The surface of acylphosphatase that this nanobody covered was made up of a helix and the exposed edge of a neighbouring β-sheet, with charged side chains scattered around a few hydrophobic ones. All the structures and binding outcomes described here were predicted by computer, and none was measured.

Target sequence: MTIKTIQIVVTGQVQGVGFRFSTYQKATKIKLTGYVKNLSTGQVEIVTQGSEEQIKELLQWLDDGGPRSAHIERYHVTDYTKDTVFSRFAVTY

Starting nanobody: QVQLQESGGGLVQPGGSLRLSCAASGFTFSKYEMYWVRQAPEKGLEWVSTIGARGLMLYYKESVKGRFTVSRDNAKNTLYLQMNSLKPEDAAQYYCATGSDGIDGTEFKYRGQGTQVTVSS

Here is the predicted structure of the unmutated complex.
Amino acid sequence: MTIKTIQIVVTGQVQGVGFRFSTYQKATKIKLTGYVKNLSTGQVEIVTQGSEEQIKELLQWLDDGGPRSAHIERYHVTDYTKDTVFSRFAVTY
Amino acid sequence: QVQLQESGGGLVQPGGSLRLSCAASGFTFSKYEMYWVRQAPEKGLEWVSTIGARGLMLYYKESVKGRFTVSRDNAKNTLYLQMNSLKPEDAAQYYCATGSDGIDGTEFKYRGQGTQVTVSS
Repeated sequence: MTIKTIQIVVTGQVQGVGFRFSTYQKATKIKLTGYVKNLSTGQVEIVTQGSEEQIKELLQWLDDGGPRSAHIERYHVTDYTKDTVFSRFAVTY
Repeated sequence: QVQLQESGGGLVQPGGSLRLSCAASGFTFSKYEMYWVRQAPEKGLEWVSTIGARGLMLYYKESVKGRFTVSRDNAKNTLYLQMNSLKPEDAAQYYCATGSDGIDGTEFKYRGQGTQVTVSS
């Protein structure tokens, strides 16, 4: 099993609408590790670590619109270059 | 019955721009992730970009990030790649593709015939 780590930057009406908590719940159910965090730009950063299959499940959830309380305009995926091992999925600041 | 047809390639100078199009038919375009891949002479197939079925997910190879923009028009069944600030290393045959289980791989069930991008001084 190959473990991959990616950064996702989500643009839209995604702060102050329960998006981080919903992301935490979804990622934990999939058994992904990493974090979700508000950015000063109004975007939300998700860093997630797991198998490609697990990551694809999270990306599909985002592509389906995420939680109903949020509005996702777009999200950019990039490779995460730090050698961090995450043991859980956390909401961070 | 799946058909993917690329167009828009050509010759540009370094720093120039091109916009590639991929016309899709024979499947429900709006339900599938789409991919751009490329192949330079004497090299293997290289992943360039992925766009999600609804156009929300955007993912780029690091070397093209900031210069290339992938987009799609699901009403027209068309995938696009806007290529700016082109470099000699971008010269390749460009293909659109779909039917992959990965997010950035080069193994696809369907791929078009390709369009040639040439970058020369």

Residues are numbered sequentially along each chain, not by an antibody scheme. In the starting model, the binder's CDR2 lay along the sheet edge. Its Leu56 and Leu58 paired backbone to backbone with target Tyr75 and Val77, Met57 rested against those same residues, and Tyr59 hydrogen-bonded to target Asp79. Binder Arg54 reached target Asp63 and Asp64 at the end of the helix, while CDR3 met target Lys56, Leu59 and Lys4. Each variant was compared with the working design, meaning the best sequence up to that point, which at first was the starting nanobody.

Ala53→Gly in CDR2 came out level in the prediction and was not kept. The alanine had only grazed target Asp63, so its methyl group probably contributed little. The glycine variant could not be placed on the target with confidence, which left its contacts unknown.

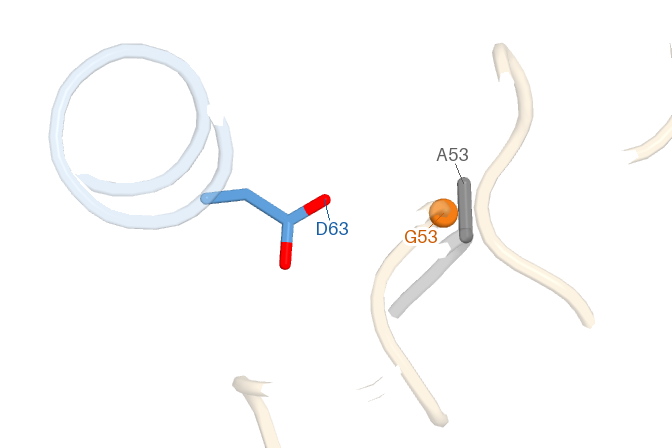
Ala53→Gly beside target Asp63, with the old side chain in gray, the new residue in orange and the target in blue. Only one of the repeated predictions is pictured each time, with dashes for its possible hydrogen bonds; the text counts only contacts that most of the models share.

Arg54→Tyr was inferior by the score. The arginine had lain against target Asp63 and Asp64 and hydrogen-bonded to their backbone. A positive side chain with several hydrogen-bond donors suits the exposed carbonyls at an acidic helix end, and a neutral tyrosine presumably could not do the same job. No reliable pose was available to check this.

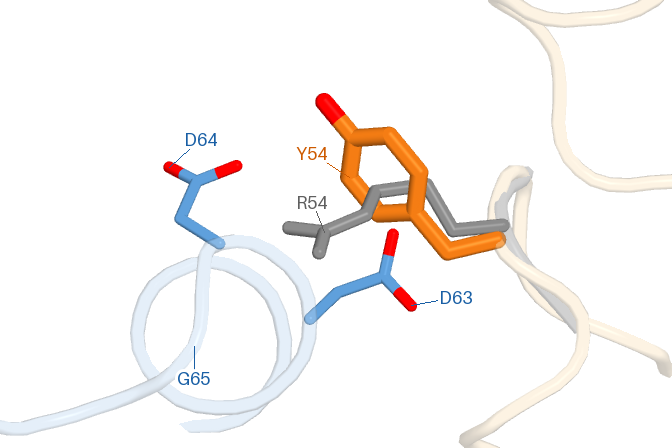
Arg54→Tyr laid onto the earlier design's pose, near target Asp63, Asp64 and Gly65.

With Leu56→Tyr, the nanobody came out behind in the prediction. The leucine had nestled against target Asp63 and Tyr75 while its backbone paired with the latter. Tyrosine can make the same backbone bonds, so the likelier trouble was fitting a larger, rigid ring there, although the variant's position on the target was uncertain.

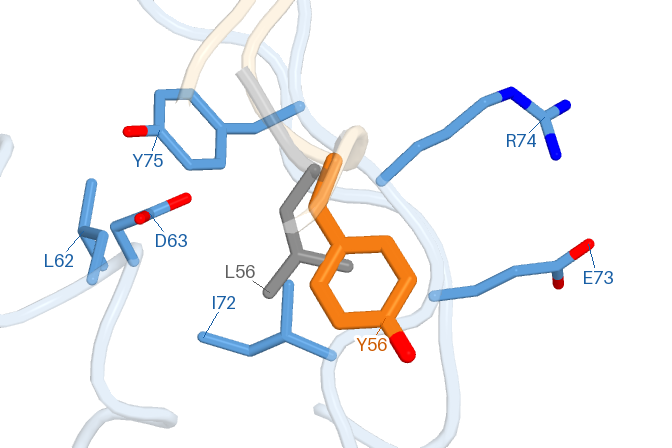
Leu56→Tyr overlaid on the earlier pose, among target Leu62, Asp63 and Ile72 through Tyr75.

The pair Leu58→Arg + Asp104→Glu proved inferior by the score. Binder Leu58 had paired with the target strand and leaned on target His76, and binder Asp104 had formed a salt bridge with target Lys4. One substitution put a charge at a packing position and the other lengthened an acid. With both made at once and no dependable pose, the loss could not be assigned to either.

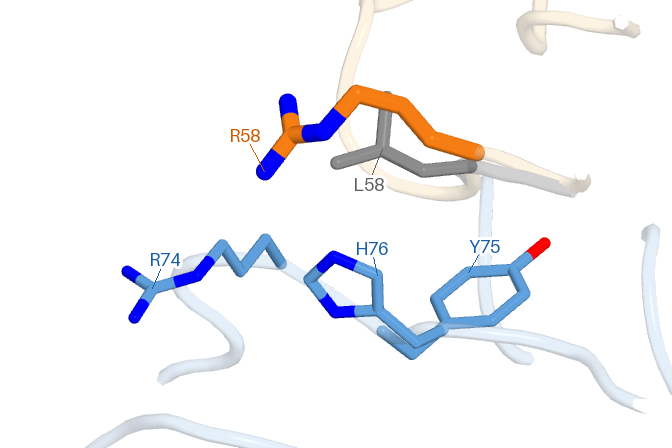
Leu58→Arg superimposed on the earlier pose, beside target Arg74, Tyr75 and His76.

Met57→Leu came out behind the working design in the prediction. The methionine had fitted against target Tyr75 and Val77, whereas the leucine variant had no trustworthy placement. Leucine is also hydrophobic, but it is shorter and branched, which suggested that this site depended on the reach and flexibility of methionine.

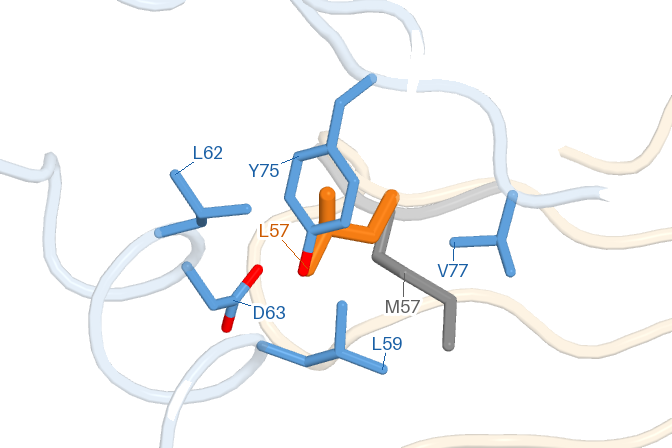
Met57→Leu laid onto the earlier pose, with target Leu59, Leu62, Asp63, Tyr75 and Val77.

In CDR1, Glu33→Ile was inferior by the score. The glutamate had made only marginal contact with target Lys56, and the variant gave no convincing pose, so the contacts did not explain the result. A β-branched side chain may have fitted poorly at this position in the nanobody.

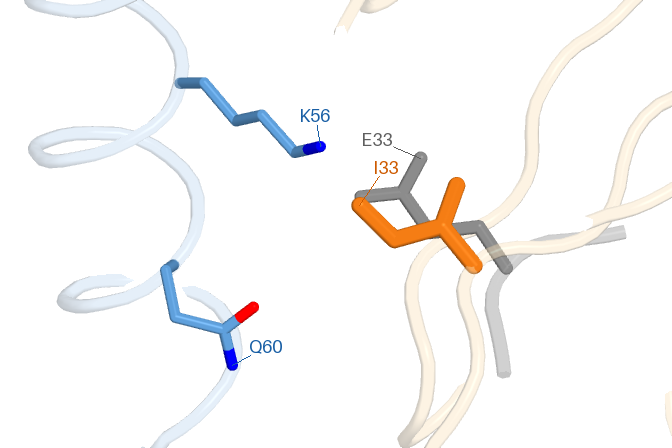
Glu33→Ile near target Lys56 and Gln60.

The prediction put Met57→Phe behind the working design. Here a flat, bulky ring replaced the flexible chain that had touched target Tyr75 and Val77, and the new contacts could not be established. Together with the leucine result, this suggested that shape mattered at binder position 57 and that hydrophobicity alone was not enough.

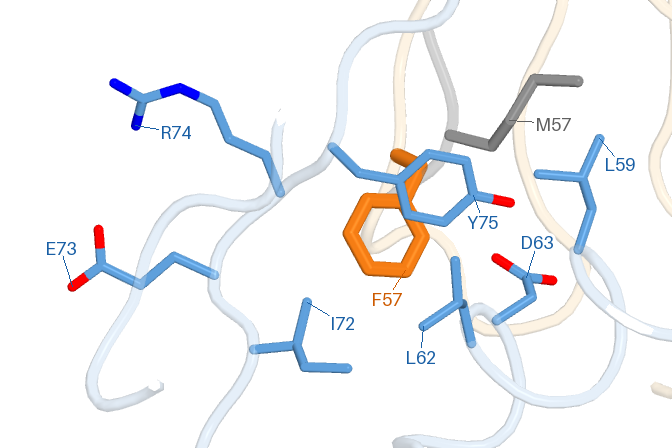
Met57→Phe among target Leu59, Leu62, Asp63 and Ile72 through Tyr75.

Gly52→Asp in CDR2 was inferior by the score. The glycine had sat just within reach of target Asp63. An aspartate there could have crowded the loop or been repelled by the target's acid, but both remained inferences because the variant was not placed reliably.

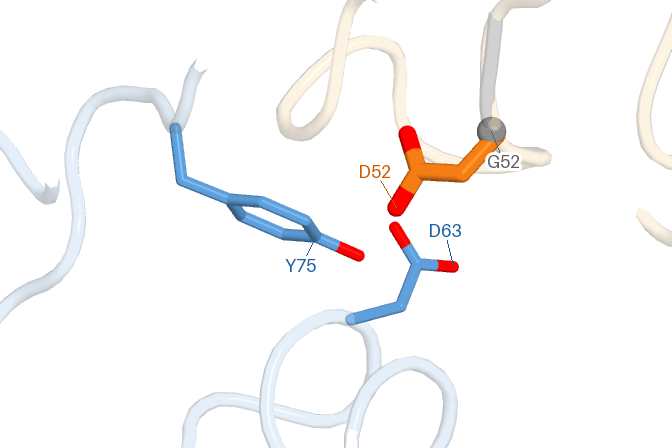
Gly52→Asp overlaid on the earlier pose, next to target Asp63 and Tyr75.

Gly52→Tyr + Ala53→His came out behind in the prediction. Two very small binder residues, each just brushing target Asp63, were exchanged for rings. A shortage of room was a plausible cause, though there was no firm pose to show it and the effects of the two substitutions could not be separated.

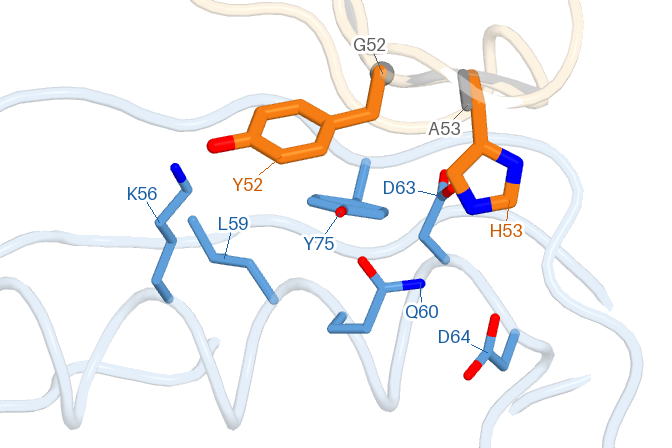
Gly52→Tyr + Ala53→His laid onto the earlier pose, with target Lys56, Leu59, Gln60, Asp63, Asp64 and Tyr75.

In CDR3, Asp104→Met was about even by the score and was not carried forward. The aspartate had formed a salt bridge with target Lys4 but also sat near the like charges of target Glu52 and Asp79. Methionine simply lay against that lysine, so the loss of attraction may have been offset by relief from repulsion. Other contacts shifted too. Binder Ile103 gained contact with target Glu52, binder Ser100 lost its backbone hydrogen bond to target Lys56, and binder Arg54 lost its packing against target Asp63 and its bond to the backbone of target Asp64.

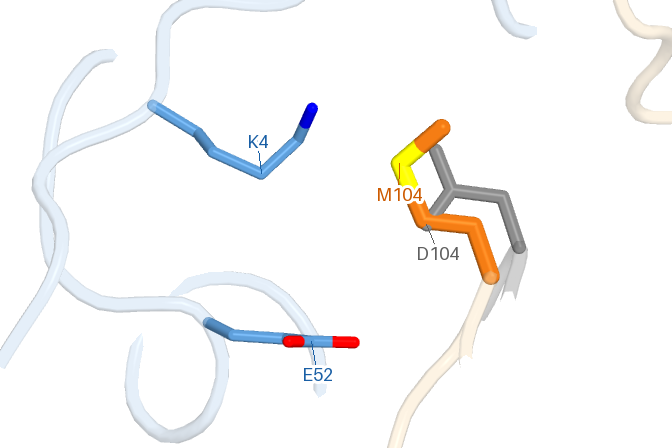
Asp104→Met with target Lys4 and Glu52.

Gly52→Lys left the nanobody behind in the prediction. A positive charge might seem a natural replacement for a glycine that skimmed target Asp63, yet no credible pose emerged. Since an acid and a base had both lost ground here, limited space or a need for glycine's backbone freedom was a better explanation than charge.

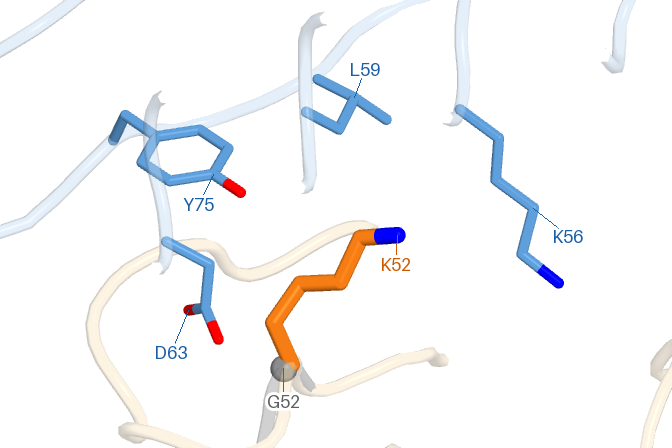
Gly52→Lys superimposed on the earlier pose, near target Lys56, Leu59, Asp63 and Tyr75.

The combination Gly52→Ser + Ala53→Asp was inferior by the score. Both original residues had been on the fringe of target Asp63, and where their replacements sat was unclear. The serine may have been too large, or the new acid may have been repelled by the target. Neither substitution was tested alone.

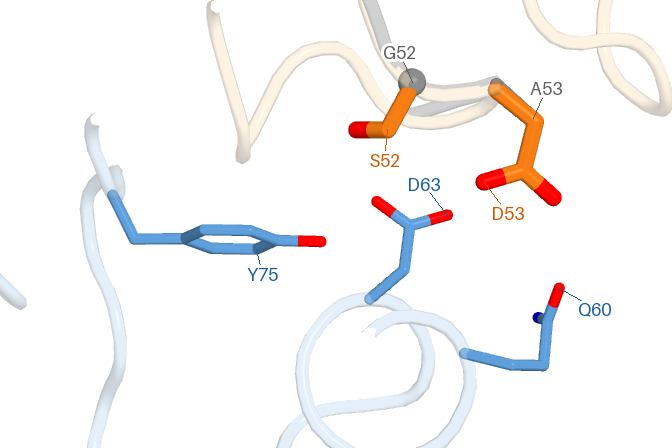
Gly52→Ser + Ala53→Asp overlaid on the earlier pose, with target Gln60, Asp63 and Tyr75.

Ala53→Ser roughly tied with the working design in the prediction. It added a hydroxyl to a residue that had hardly met target Asp63, and the modelled pose was too uncertain to show any new bond. As with glycine, a small residue seemed to be tolerated here. The starting sequence remained the working design.

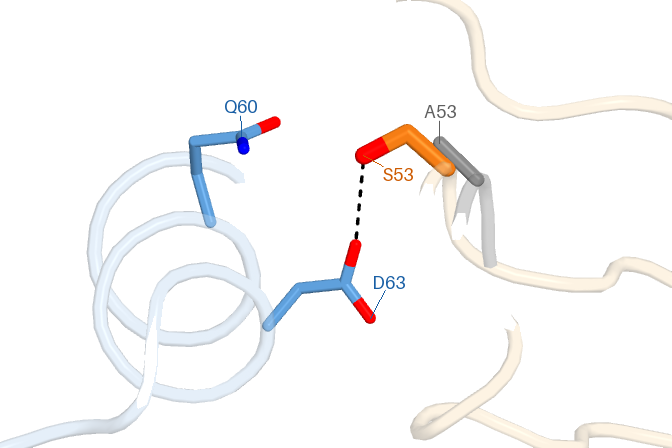
Ala53→Ser beside target Gln60 and Asp63.

Asp101→Leu in CDR3 came out ahead in the prediction and became part of the working design. Both residues hydrogen-bonded to target Lys56 through their backbone, so the local contact was unchanged. Over in CDR2, however, the backbone of binder Ala53 gained a hydrogen bond to target Asp63. Removing a negative charge may have helped the nanobody settle against this largely acidic surface, but no direct contact of the leucine side chain accounted for the gain.

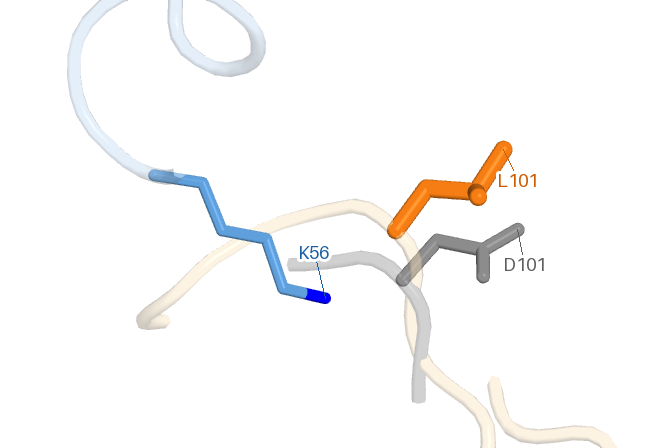
Asp101→Leu next to target Lys56.

Against that new working design, Leu101→Glu was inferior by the score, so the leucine stayed. The backbone bond to target Lys56 survived, but binder Ala53 and Arg54 lost their backbone hydrogen bonds to target Asp63, and the arginine no longer rested against it. Both acids had now ranked below leucine, consistent with a negative charge at binder position 101 disturbing how CDR2 was seated.

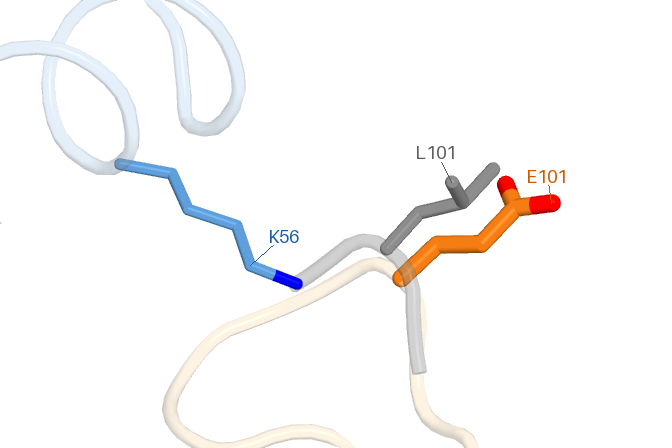
Leu101→Glu next to target Lys56.

Glu33→Leu made no real difference to the prediction and was not adopted. In this working design binder Glu33 formed a salt bridge with target Lys56, which the leucine scarcely reached. The bridge therefore seemed to be worth little, as is common when charged groups must give up water to pair. Isoleucine's earlier loss may have reflected its shape, though it was also tested on a different background.

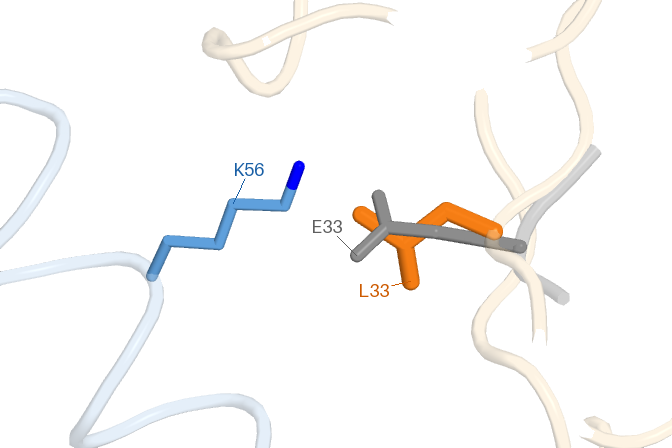
Glu33→Leu near target Lys56.

Arg54→Tyr, this time with Leu101 in place, came out far behind in the prediction. The arginine had lain against target Asp63, bonded to it through its own backbone, and used its side chain to hydrogen-bond to the backbone of target Asp63 and Asp64. Tyrosine again yielded no reliable pose. A loss on both backgrounds supported the idea that the arginine anchored the binder at the helix end.

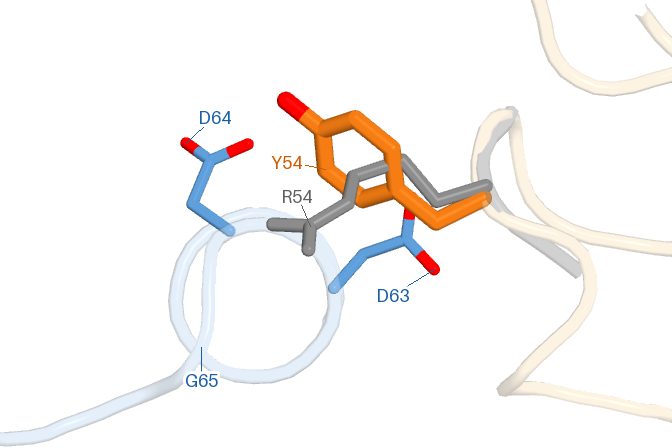
Arg54→Tyr laid onto the earlier design's pose, beside target Asp63, Asp64 and Gly65.

Arg54→Asn was far inferior by the score. Asparagine can donate hydrogen bonds, but it lacks both the charge and the length that arginine had brought to target Asp63 and Asp64. Its placement was unresolved, but the losses with a small amide and a large aromatic alike suggested that the site needed reach and positive charge together.

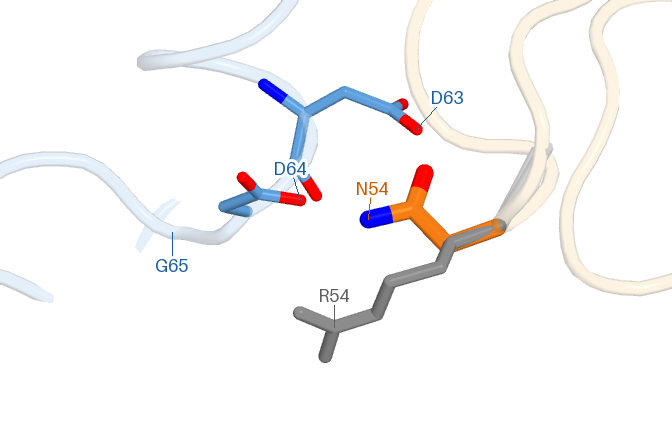
Arg54→Asn overlaid on the earlier pose, beside target Asp63, Asp64 and Gly65.

Ala53→Gly + Gly102→Ser came out far ahead in the prediction, and both substitutions were kept. Binder Gly102 had only skirted target Glu52 and Lys56, whereas the serine hydrogen-bonded to that glutamate, a good match of a small hydroxyl donor with a carboxylate. Binder position 53 gave up its backbone bond to target Asp63 and retained only a slight contact. The new bond made serine the more appealing explanation, especially as Ala53→Gly had been neutral earlier. That test used the starting sequence, however, and the serine was never tried alone, so the gain belonged to the pair.

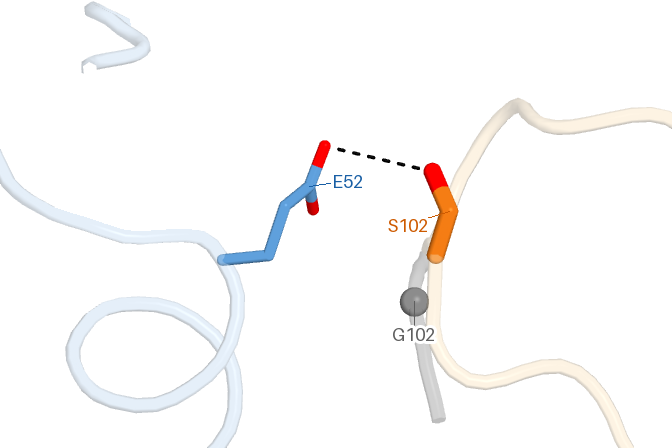
Gly102→Ser beside target Glu52.

The best design overall was thus the starting nanobody with Ala53→Gly + Asp101→Leu + Gly102→Ser. It was far superior to the start by the score, and its interface was predicted with moderate confidence.

Final sequence: QVQLQESGGGLVQPGGSLRLSCAASGFTFSKYEMYWVRQAPEKGLEWVSTIGGRGLMLYYKESVKGRFTVSRDNAKNTLYLQMNSLKPEDAAQYYCATGSLSIDGTEFKYRGQGTQVTVSS

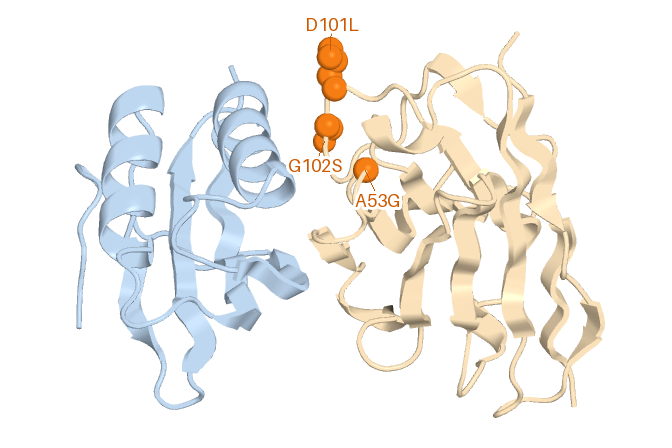
The whole final complex, with the target in pale blue, the binder in pale orange and the side chains that differ from the start as orange spheres.

For a binder to this surface, the predictions favored a CDR2 that paired with the sheet edge and held the end of the helix. That meant the long, positive Arg54 facing target Asp63 and Asp64, Leu56 and Leu58 along the target strand, and the flexible Met57 against target Tyr75 and Val77. Binder Tyr59 bonded to target Asp79, and binder Ile103 supplied hydrophobic contact with target Lys4, Lys56 and Leu59, though neither was varied. In CDR3 the predictions preferred leucine to an acid at position 101, and they favored a serine at 102, within reach of target Glu52, in combination with glycine at binder position 53.

The predictions argued against replacing binder Arg54, adding a side chain at Gly52, putting an aromatic ring at 56 or 57, or using a branched leucine at 57. Binder position 53 tolerated small residues, while larger ones there, like arginine at 58, appeared only in pairs that lost ground. The salt bridges from binder Glu33 and Asp104 could be traded for leucine and methionine respectively with little change, so predicted binding appeared to rest more on close fit and well-placed hydrogen bonds than on pairing every charge on the target.